The target is acylphosphatase from Paucilactobacillus nenjiangensis.

Target sequence: MESIKITVTGRVQHVGFRWSVASLAQRLNIKGFVKNLPNGDVYIEAEGPTSMIAEFTKRVQNGPTPLASVEYVDVVNQPLQSFIDFQIR

Starting nanobody, numbered sequentially along the chain: QVQLVESGGGLVQAGGSLRLSCAASGFTFPIRMIWWYRQAPGKEREWVAAILVEDGSTWYADSVKGRFTISRDNAKNTVYLQMNSLKPEDTAVYYCNVLTLSPSGSVKLYWGQGTQVTVSA

Modelled complex:
């Protein structure tokens, strides 16, 4: 089990990004949340098996929707948060 | 009880058209995003089209751009996939997939049973 914080920079708001991230999280059994930040970035906390976290991060970096343009992804490890579901905040 | 029911599939000749429908019922929380997926025999399920309820934005897989159109009738809580210029490669079971959002922010996905589309050469 691994828990990470992800900040995504680019054309990532108002392009279905949060919804596509949430769909991906459900398919990979990732818990946590996704939210828009006031500066235009998208912020994610993701928790799950290490292999699923790696796949999740890869797909987020590649843009989970065709309209999104991911320019930069910042990933930081964190202690397990024990999330029970995935939320859009 | 939540239900997603696809319909409108069938057998059509190459170059023809079909319109698929996905009727949603029994949902307690609002549907926020809808996708169409398809699965050909022996292949992985693949994404085809998506629509965001909030503003009506749409997205398409490259293989269907210019041929398929996703749309939604808010009054009927129904999503459509208009499929034009069909090719044998479009033969698959087509599924609708919806995402709901609870007041607390919790996400849930639902899948329909699928409708068969067969495109003959």
């Amino acid at each position: 089990m691994e828990s990470i914080k992800i900040t995504v920079t680019g054309r990532v708001q108002h392009v279905g990004f949060r919804w596509s991230v949430a769909s991906l999280a459900q398919r990979l059994n990732i818990k946590g949340f996704v939210k828009n930040l006031p500066n235009g970035d998208v912020y994610i906390e993701a928790e799950g098996p290490t292999s699923m976290i790696a796949e999740f991060t890869k797909r987020v970096q590649n843009g989970p929707t065709p309209l999104a343009s991911v320019e930069y992804v910042d990933v930081v490890n964190q202690p397990l948060q024990s999330f029970i579901d995935f939320q859009i905040r | 009880q939540v239900q997603l029911v696809e319909s409108g599939g069938g057998l059509v000749q190459a170059g023809g058209s079909l319109r698929l429908s996905c009727a949603a019922s029994g949902f307690t929380f609002p549907i926020r995003m809808i996708w169409w997926y398809r699965q050909a025999p022996g292949k992985e399920r693949e994404w085809v089209a998506a629509i965001l309820v909030e503003d009506g934005s749409t997205w398409y897989a490259d293989s269907v751009k210019g041929r398929f159109t996703i749309s939604r009738d808010n009054a009927k809580n129904t999503v459509y996939l208009q499929m034009n210029s069909l090719k044998p490669e479009d033969t698959a079971v087509y599924y609708c997939n919806v995402l709901t959002l609870s007041p607390s922010g919790s996400v849930k996905l639902y899948w329909g049973q699928g409708t068969q589309v067969t495109v003959s050469a």

All structures and binding outcomes here are computed, and none has been tested by experiment.

The first variant is Leu101Phe, in the binder's CDR3, where the leucine rests against the target's Trp19 and Ile88. Carrying this swap, the binder is predicted to be much weaker than the baseline, which is the starting design. No reliable pose emerges. The site may suit a branched chain yet lack room for a rigid ring.

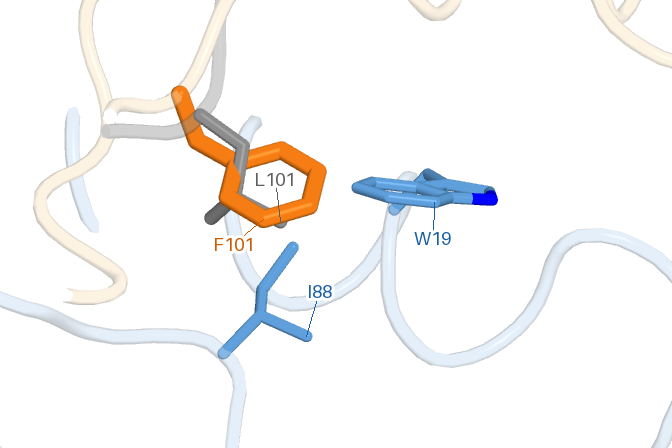
Leu101Phe beside the target's Trp19 and Ile88, with the old side chain gray, the new one orange and target residues blue. Dashes in these pictures mark polar contacts in a single prediction; the text goes by what most predictions agree on, which may be fewer bonds.

Leu99Phe + Ser106Tyr changes two CDR3 residues. Leu99 lies against the target's helix at Trp19, Ala22 and Ser23, while Ser106 hydrogen-bonds to the target's Asp85. Relative to the baseline, the pair makes a far poorer predicted binder. Its placement is uncertain, and either ring could be causing crowding.

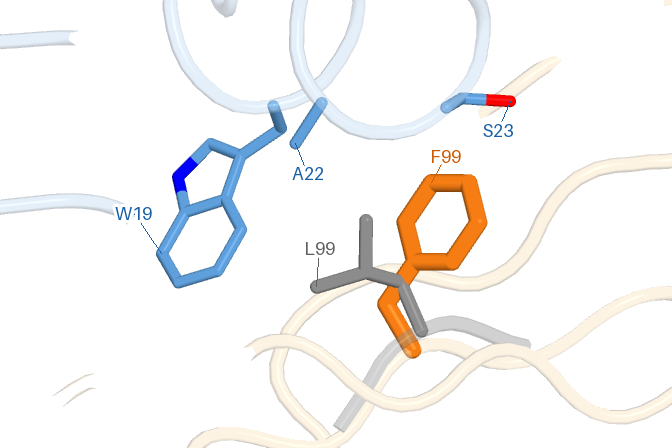
Leu99Phe with the target's Trp19, Ala22 and Ser23.

Trp35His + Leu109His replaces a CDR1 tryptophan touching the target's Ser23 and a CDR3 leucine touching the target's Ser23 and Gln26. The swaps sharply compromise predicted affinity. There is no dependable complex to inspect, and neither histidine can be singled out.

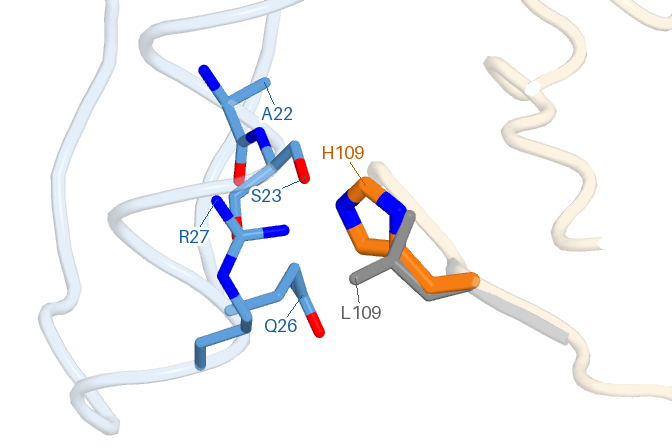
Leu109His, laid onto the earlier design's pose, with the target's Ala22, Ser23, Gln26 and Arg27.

In Gly105Asp + Leu109Ile, the same leucine changes along with a CDR3 glycine whose backbone hydrogen-bonds to that of the target's Ile88. This variant is expected to bind less tightly than the baseline. Its pose is unresolved, though one possible cost is a negative charge brought toward the target's Asp85.

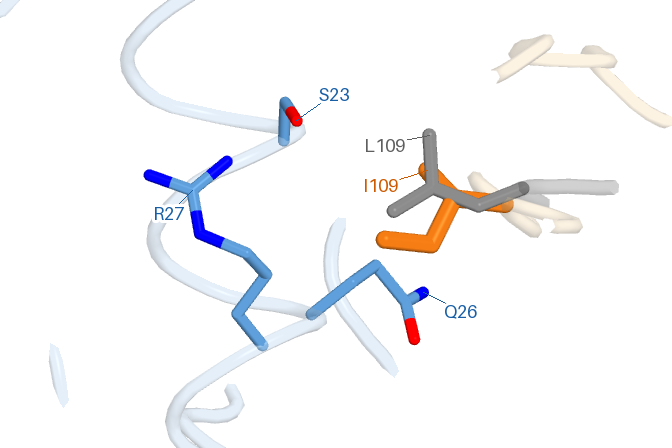
Leu109Ile with the target's Ser23, Gln26 and Arg27.

Arg32Lys + Ser106Arg alters a CDR1 arginine lying against the target's Trp19 and the serine bonded to the target's Asp85. When both enter the baseline, predicted binding declines. Arginine might seem a natural partner for aspartate, but no trustworthy pose supports a salt bridge, and the cause stays open.

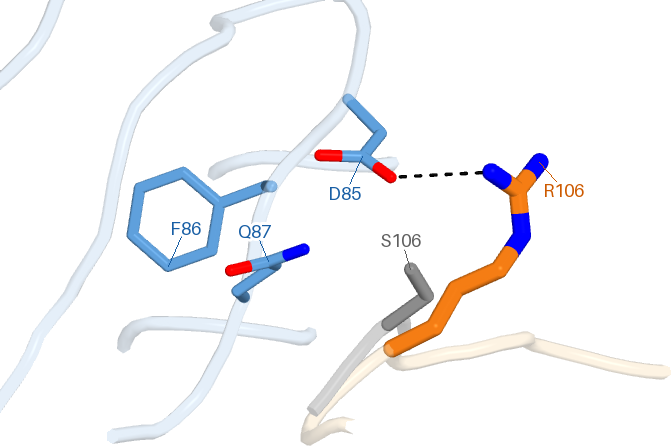
Ser106Arg with the target's Asp85, Phe86 and Gln87.

Arg32Phe + Leu99Tyr puts rings at two positions that contact the target's Trp19, the leucine also reaching Ala22 and Ser23. With these swaps, the binder is probably much weaker than the baseline. It finds no settled position, suggesting that extra aromatic bulk around this tryptophan is hard to accommodate.

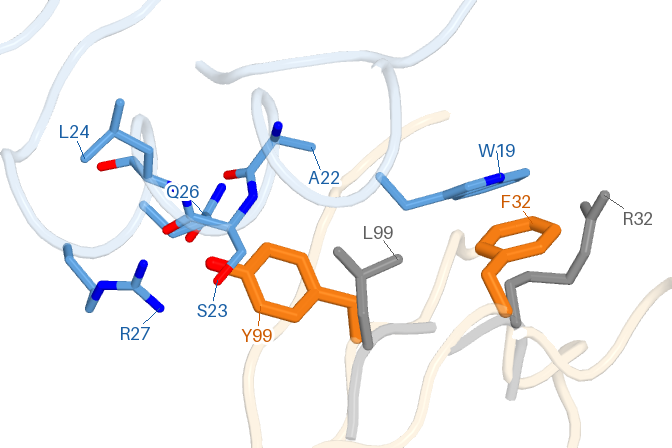
Leu99Tyr + Arg32Phe, laid onto the earlier design's pose, with target residues including Trp19, Ala22 and Ser23.

Leu109Phe changes only the leucine beside the target's Ser23 and Gln26. Compared with the baseline, it yields a far poorer binder in the prediction. The docking is unreliable, but a large nonpolar ring plausibly fits badly on this polar stretch of helix.

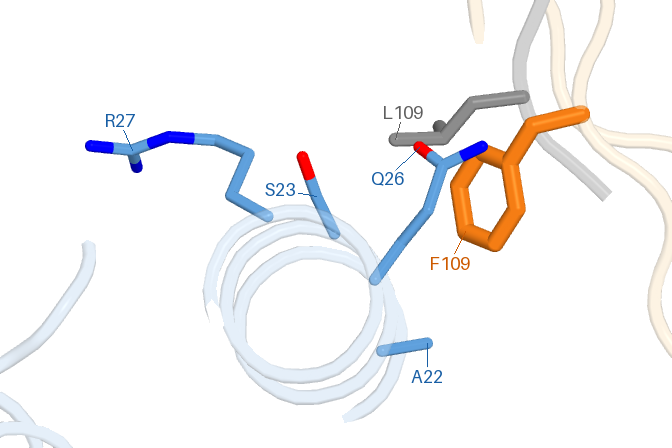
Leu109Phe with the target's Ala22, Ser23, Gln26 and Arg27.

Leu99Val shortens the side chain that spans the target's Trp19, Ala22 and Ser23. The swap cuts predicted affinity severely and leaves the pose in doubt. Valine is still hydrophobic, so leucine's reach and shape probably matter as well.

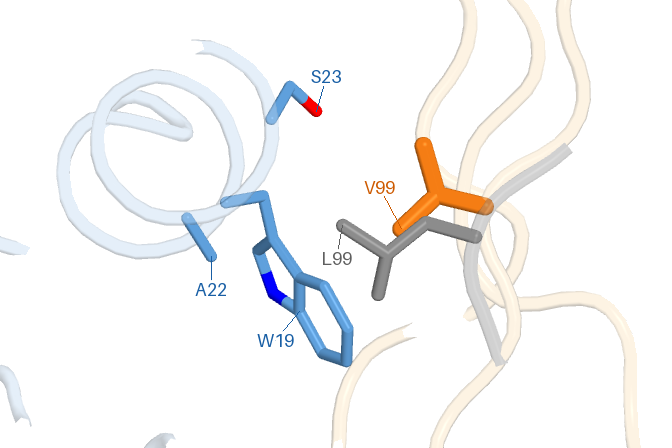
Leu99Val with the target's Trp19, Ala22 and Ser23.

Gly105Asn + Leu109Thr revisits the glycine bonded to the target's Ile88 backbone and the leucine against its Ser23 and Gln26. This variant is predicted to bind more tightly and becomes the baseline. Asn105 keeps the backbone bond, Thr109 touches Gln26 but not Ser23, and the binder's Ser106 now also nestles against the target's Asp85. A compact polar residue may suit the surface at Gln26, although the two swaps share the credit.

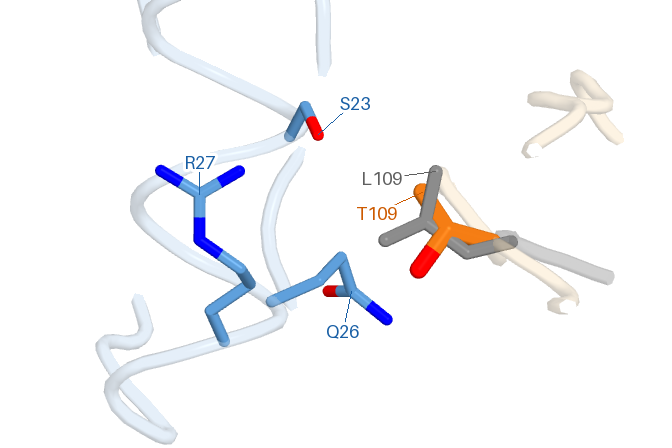
Leu109Thr with the target's Ser23, Gln26 and Arg27.

Trp59Tyr + Asn105Asp changes a CDR2 tryptophan covering the target's Val15, Gly16 and Leu67, together with the asparagine bonded to the target's Ile88 backbone. With both introduced, modelled binding falls steeply. No credible pose results. A smaller ring may cover the target's loops less well, or the added charge may be unwelcome.

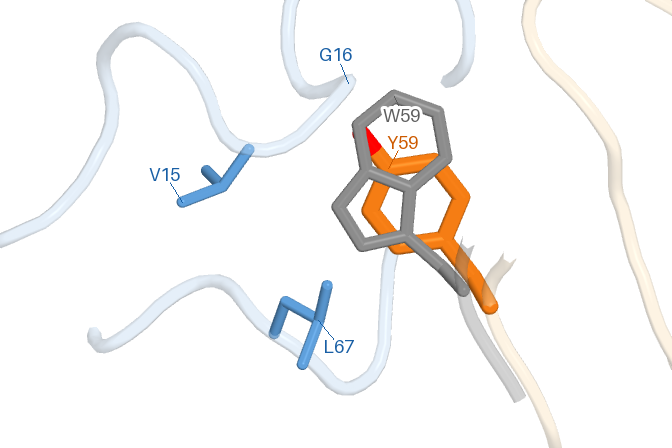
Trp59Tyr with the target's Val15, Gly16 and Leu67.

Ser104Leu alters a CDR3 residue that only grazes the target's Gln87. Carrying it, the binder is probably about as strong as the baseline, and the swap is not kept. Leucine makes the same glancing contact, so the extra hydrophobic surface seems to have little to meet.

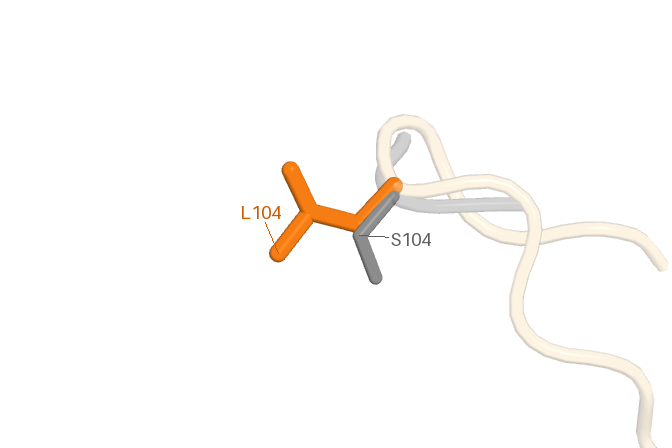
Ser104Leu, with no target residue close enough to be drawn.

Leu99Pro + Ser106Asn replaces the leucine against the target's Trp19 and the serine that touches and hydrogen-bonds to its Asp85. Relative to the baseline, the result is a much poorer predicted binder, with no well-defined placement. Proline removes a backbone NH and could distort the base of CDR3, though the asparagine may also contribute.

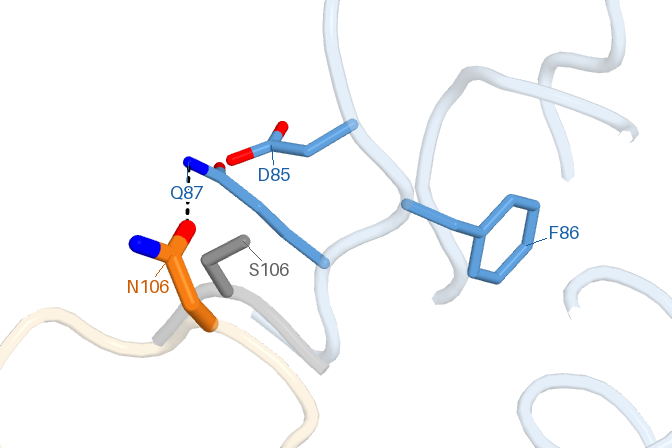
Ser106Asn with the target's Asp85, Phe86 and Gln87.

Thr109Ala trims the threonine touching the target's Gln26. The swap lowers predicted affinity. Alanine still reaches Gln26, and the binder's Leu99 gains contact with the target's Ser23. However, the binder's Leu101 loses the target's Ile88, and its Val107 loses packing against the target's Gln26 and Phe86. Threonine may therefore help seat the surrounding loop.

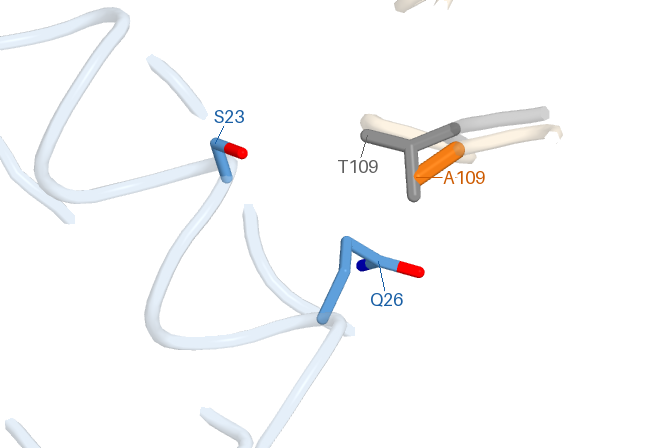
Thr109Ala with the target's Ser23 and Gln26.

Arg32Gly + Thr58Phe removes the side chain lying against the target's Trp19 and enlarges a CDR2 residue with no steady target contact. The variant is expected to bind more tightly and becomes the baseline. Gly32 merely brushes the target's Trp19, as Phe58 does its Leu67.

Larger changes occur elsewhere. The binder's framework Tyr37 meets the target's Arg27, and its Trp59 trades the target's Val15 for Thr65 and Pro66. The binder's Trp35 and Ser106 lose packing against the target's Trp19 and Asp85, respectively. The gain may come from this reseating, and neither swap is isolated.

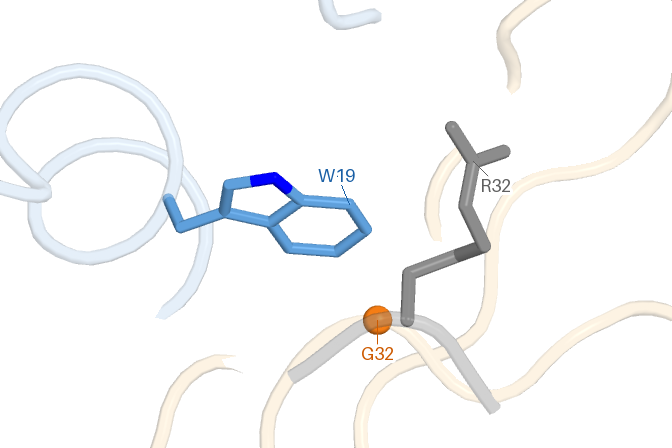
Arg32Gly with the target's Trp19.

Met33Gln + Ser106His changes a CDR1 methionine against the target's Trp19 and the serine bonded to its Asp85. When the pair is introduced, predicted binding drops greatly. Both new residues touch the same partners, but the hydrogen bond is gone and the pose shifts. The binder's Trp47 and Leu52 reach the target's Leu67, while its Trp35, Tyr37 and Leu52 lose the target's Ser23, Arg27 and Trp19, respectively. Loosening from the helix probably outweighs the new contacts.

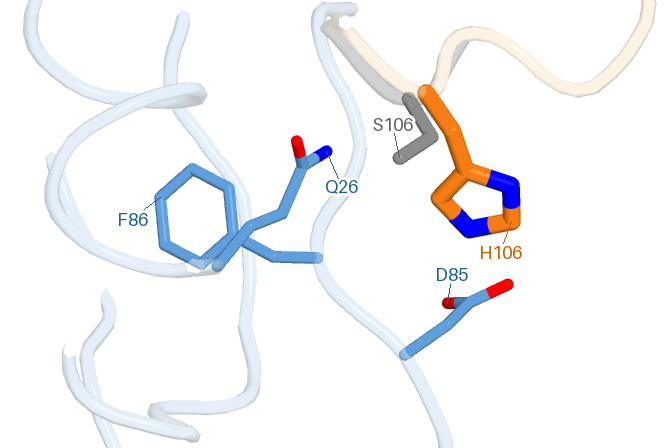
Ser106His, with the old binder laid onto the new pose, beside the target's Gln26, Asp85 and Phe86.

Ser106Thr + Thr109Leu adds a methyl group to the serine bonded to the target's Asp85 and restores leucine where threonine touches its Gln26. Carrying both, the binder is probably far weaker than the baseline. Thr106 keeps the bond and adds packing, and position 109 gains a backbone hydrogen bond to Gln26. The binder's Trp59 exchanges the target's Thr65 and Pro66 for Val15, which may matter, but the contacts do not explain so large a loss.

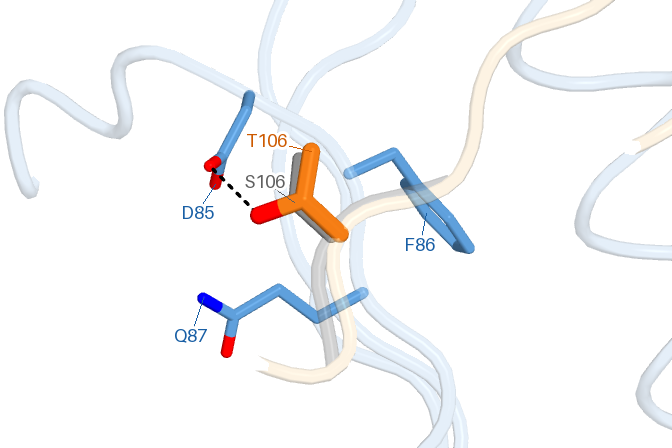
Ser106Thr with the target's Asp85, Phe86 and Gln87.

Ser104Asp + Asn105Arg places charges where serine skims the target's Gln87 and asparagine touches and backbone-bonds to its Ile88. Relative to the baseline, this makes a much poorer predicted binder. Arg105 keeps the backbone bond, adds another hydrogen bond to the Ile88 backbone and touches Gln87. Asp104, however, sits near the target's Asp85, where repulsion is likely. Despite some new contacts with the target's loops, the binder's Trp35, Tyr37 and Leu52 again lose their helix partners.

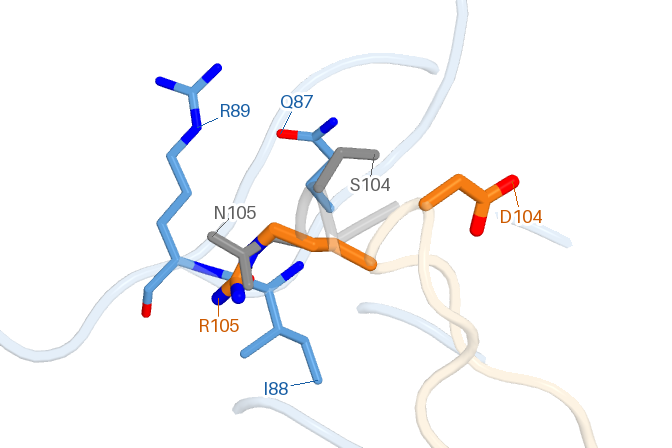
Asn105Arg + Ser104Asp with the target's Gln87, Ile88 and Arg89.

Trp35Gln replaces the tryptophan that both touches and hydrogen-bonds to the target's Ser23. The swap boosts predicted affinity and joins the baseline. Glutamine keeps the hydrogen bond without the packing, suggesting that this small polar target residue needs a well-placed partner more than a broad ring.

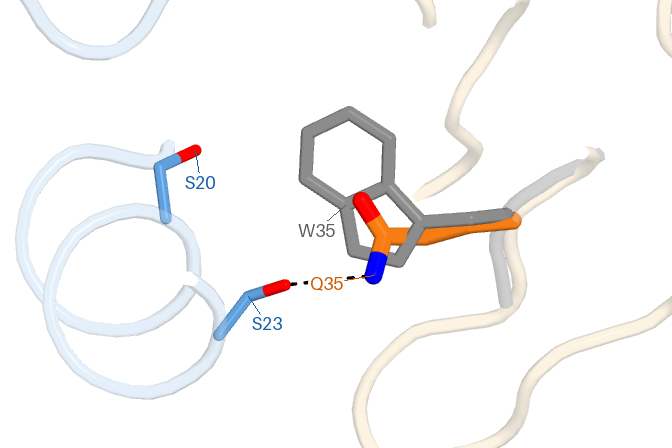
Trp35Gln with the target's Ser20 and Ser23.

Leu52Gln + Leu101Phe changes two leucines, in CDR2 and CDR3, that both lean on the target's Trp19. This variant is predicted to bind far less tightly than the baseline and cannot be placed reliably. Leu101Phe was already costly alone, so the effect of Gln52 remains unknown.

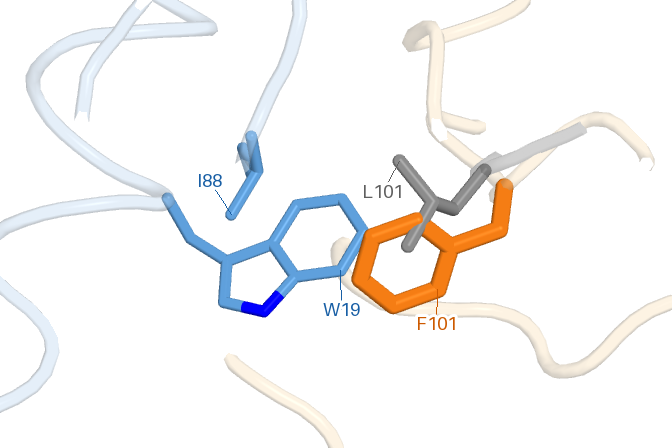
Leu101Phe with the target's Trp19 and Ile88.

The best design overall carries Arg32Gly + Trp35Gln + Thr58Phe + Gly105Asn + Leu109Thr. It is predicted to bind far better than the start, through a confidently modelled interface.

Final sequence: QVQLVESGGGLVQAGGSLRLSCAASGFTFPIGMIQWYRQAPGKEREWVAAILVEDGSFWYADSVKGRFTISRDNAKNTVYLQMNSLKPEDTAVYYCNVLTLSPSNSVKTYWGQGTQVTVSA

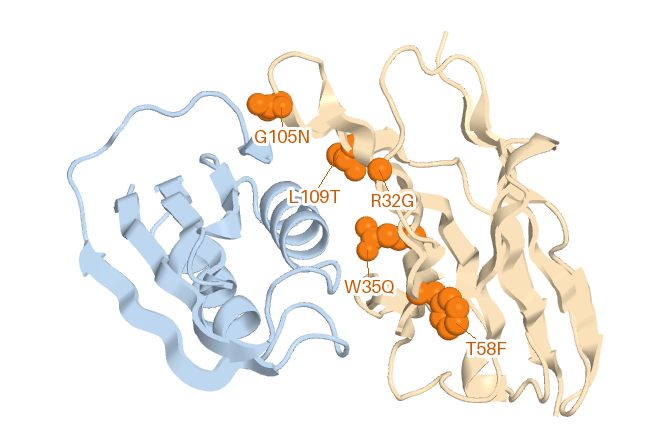
The whole final complex, with the target pale blue, the binder pale orange and side chains that differ from the start as orange spheres.

The predictions favor flexible, nonaromatic hydrophobic side chains around the target's Trp19, supplied by the binder's Met33, Leu52, Leu99 and Leu101. The evidence is clearest at 99 and 101, where valine and phenylalanine, respectively, each fare badly alone. Along the polar part of the target's helix, they favor polar partners: Gln35 for the target's Ser23, Tyr37 for its Arg27 and Thr109 for its Gln26. At binder position 109, phenylalanine appears too bulky and alanine too small.

Near the target's C-terminus, the favored design makes backbone hydrogen bonds from the binder's Asn105 and Val107 to the target's Ile88 and Phe86, with Val107 also lying against the helix. The binder's Ser106 offers a small hydroxyl to the target's Asp85, and its Trp59 lays a broad ring over the target's Thr65, Pro66 and Leu67. Gly32 and Phe58 are supported only as a pair.

The predictions argue against new aromatic bulk around the target's Trp19, acidic residues at binder positions 104 and 105, and larger residues at 106, though much of that evidence comes from paired swaps. They also disfavor designs that add local contacts while loosening the binder's hold on the target's helix.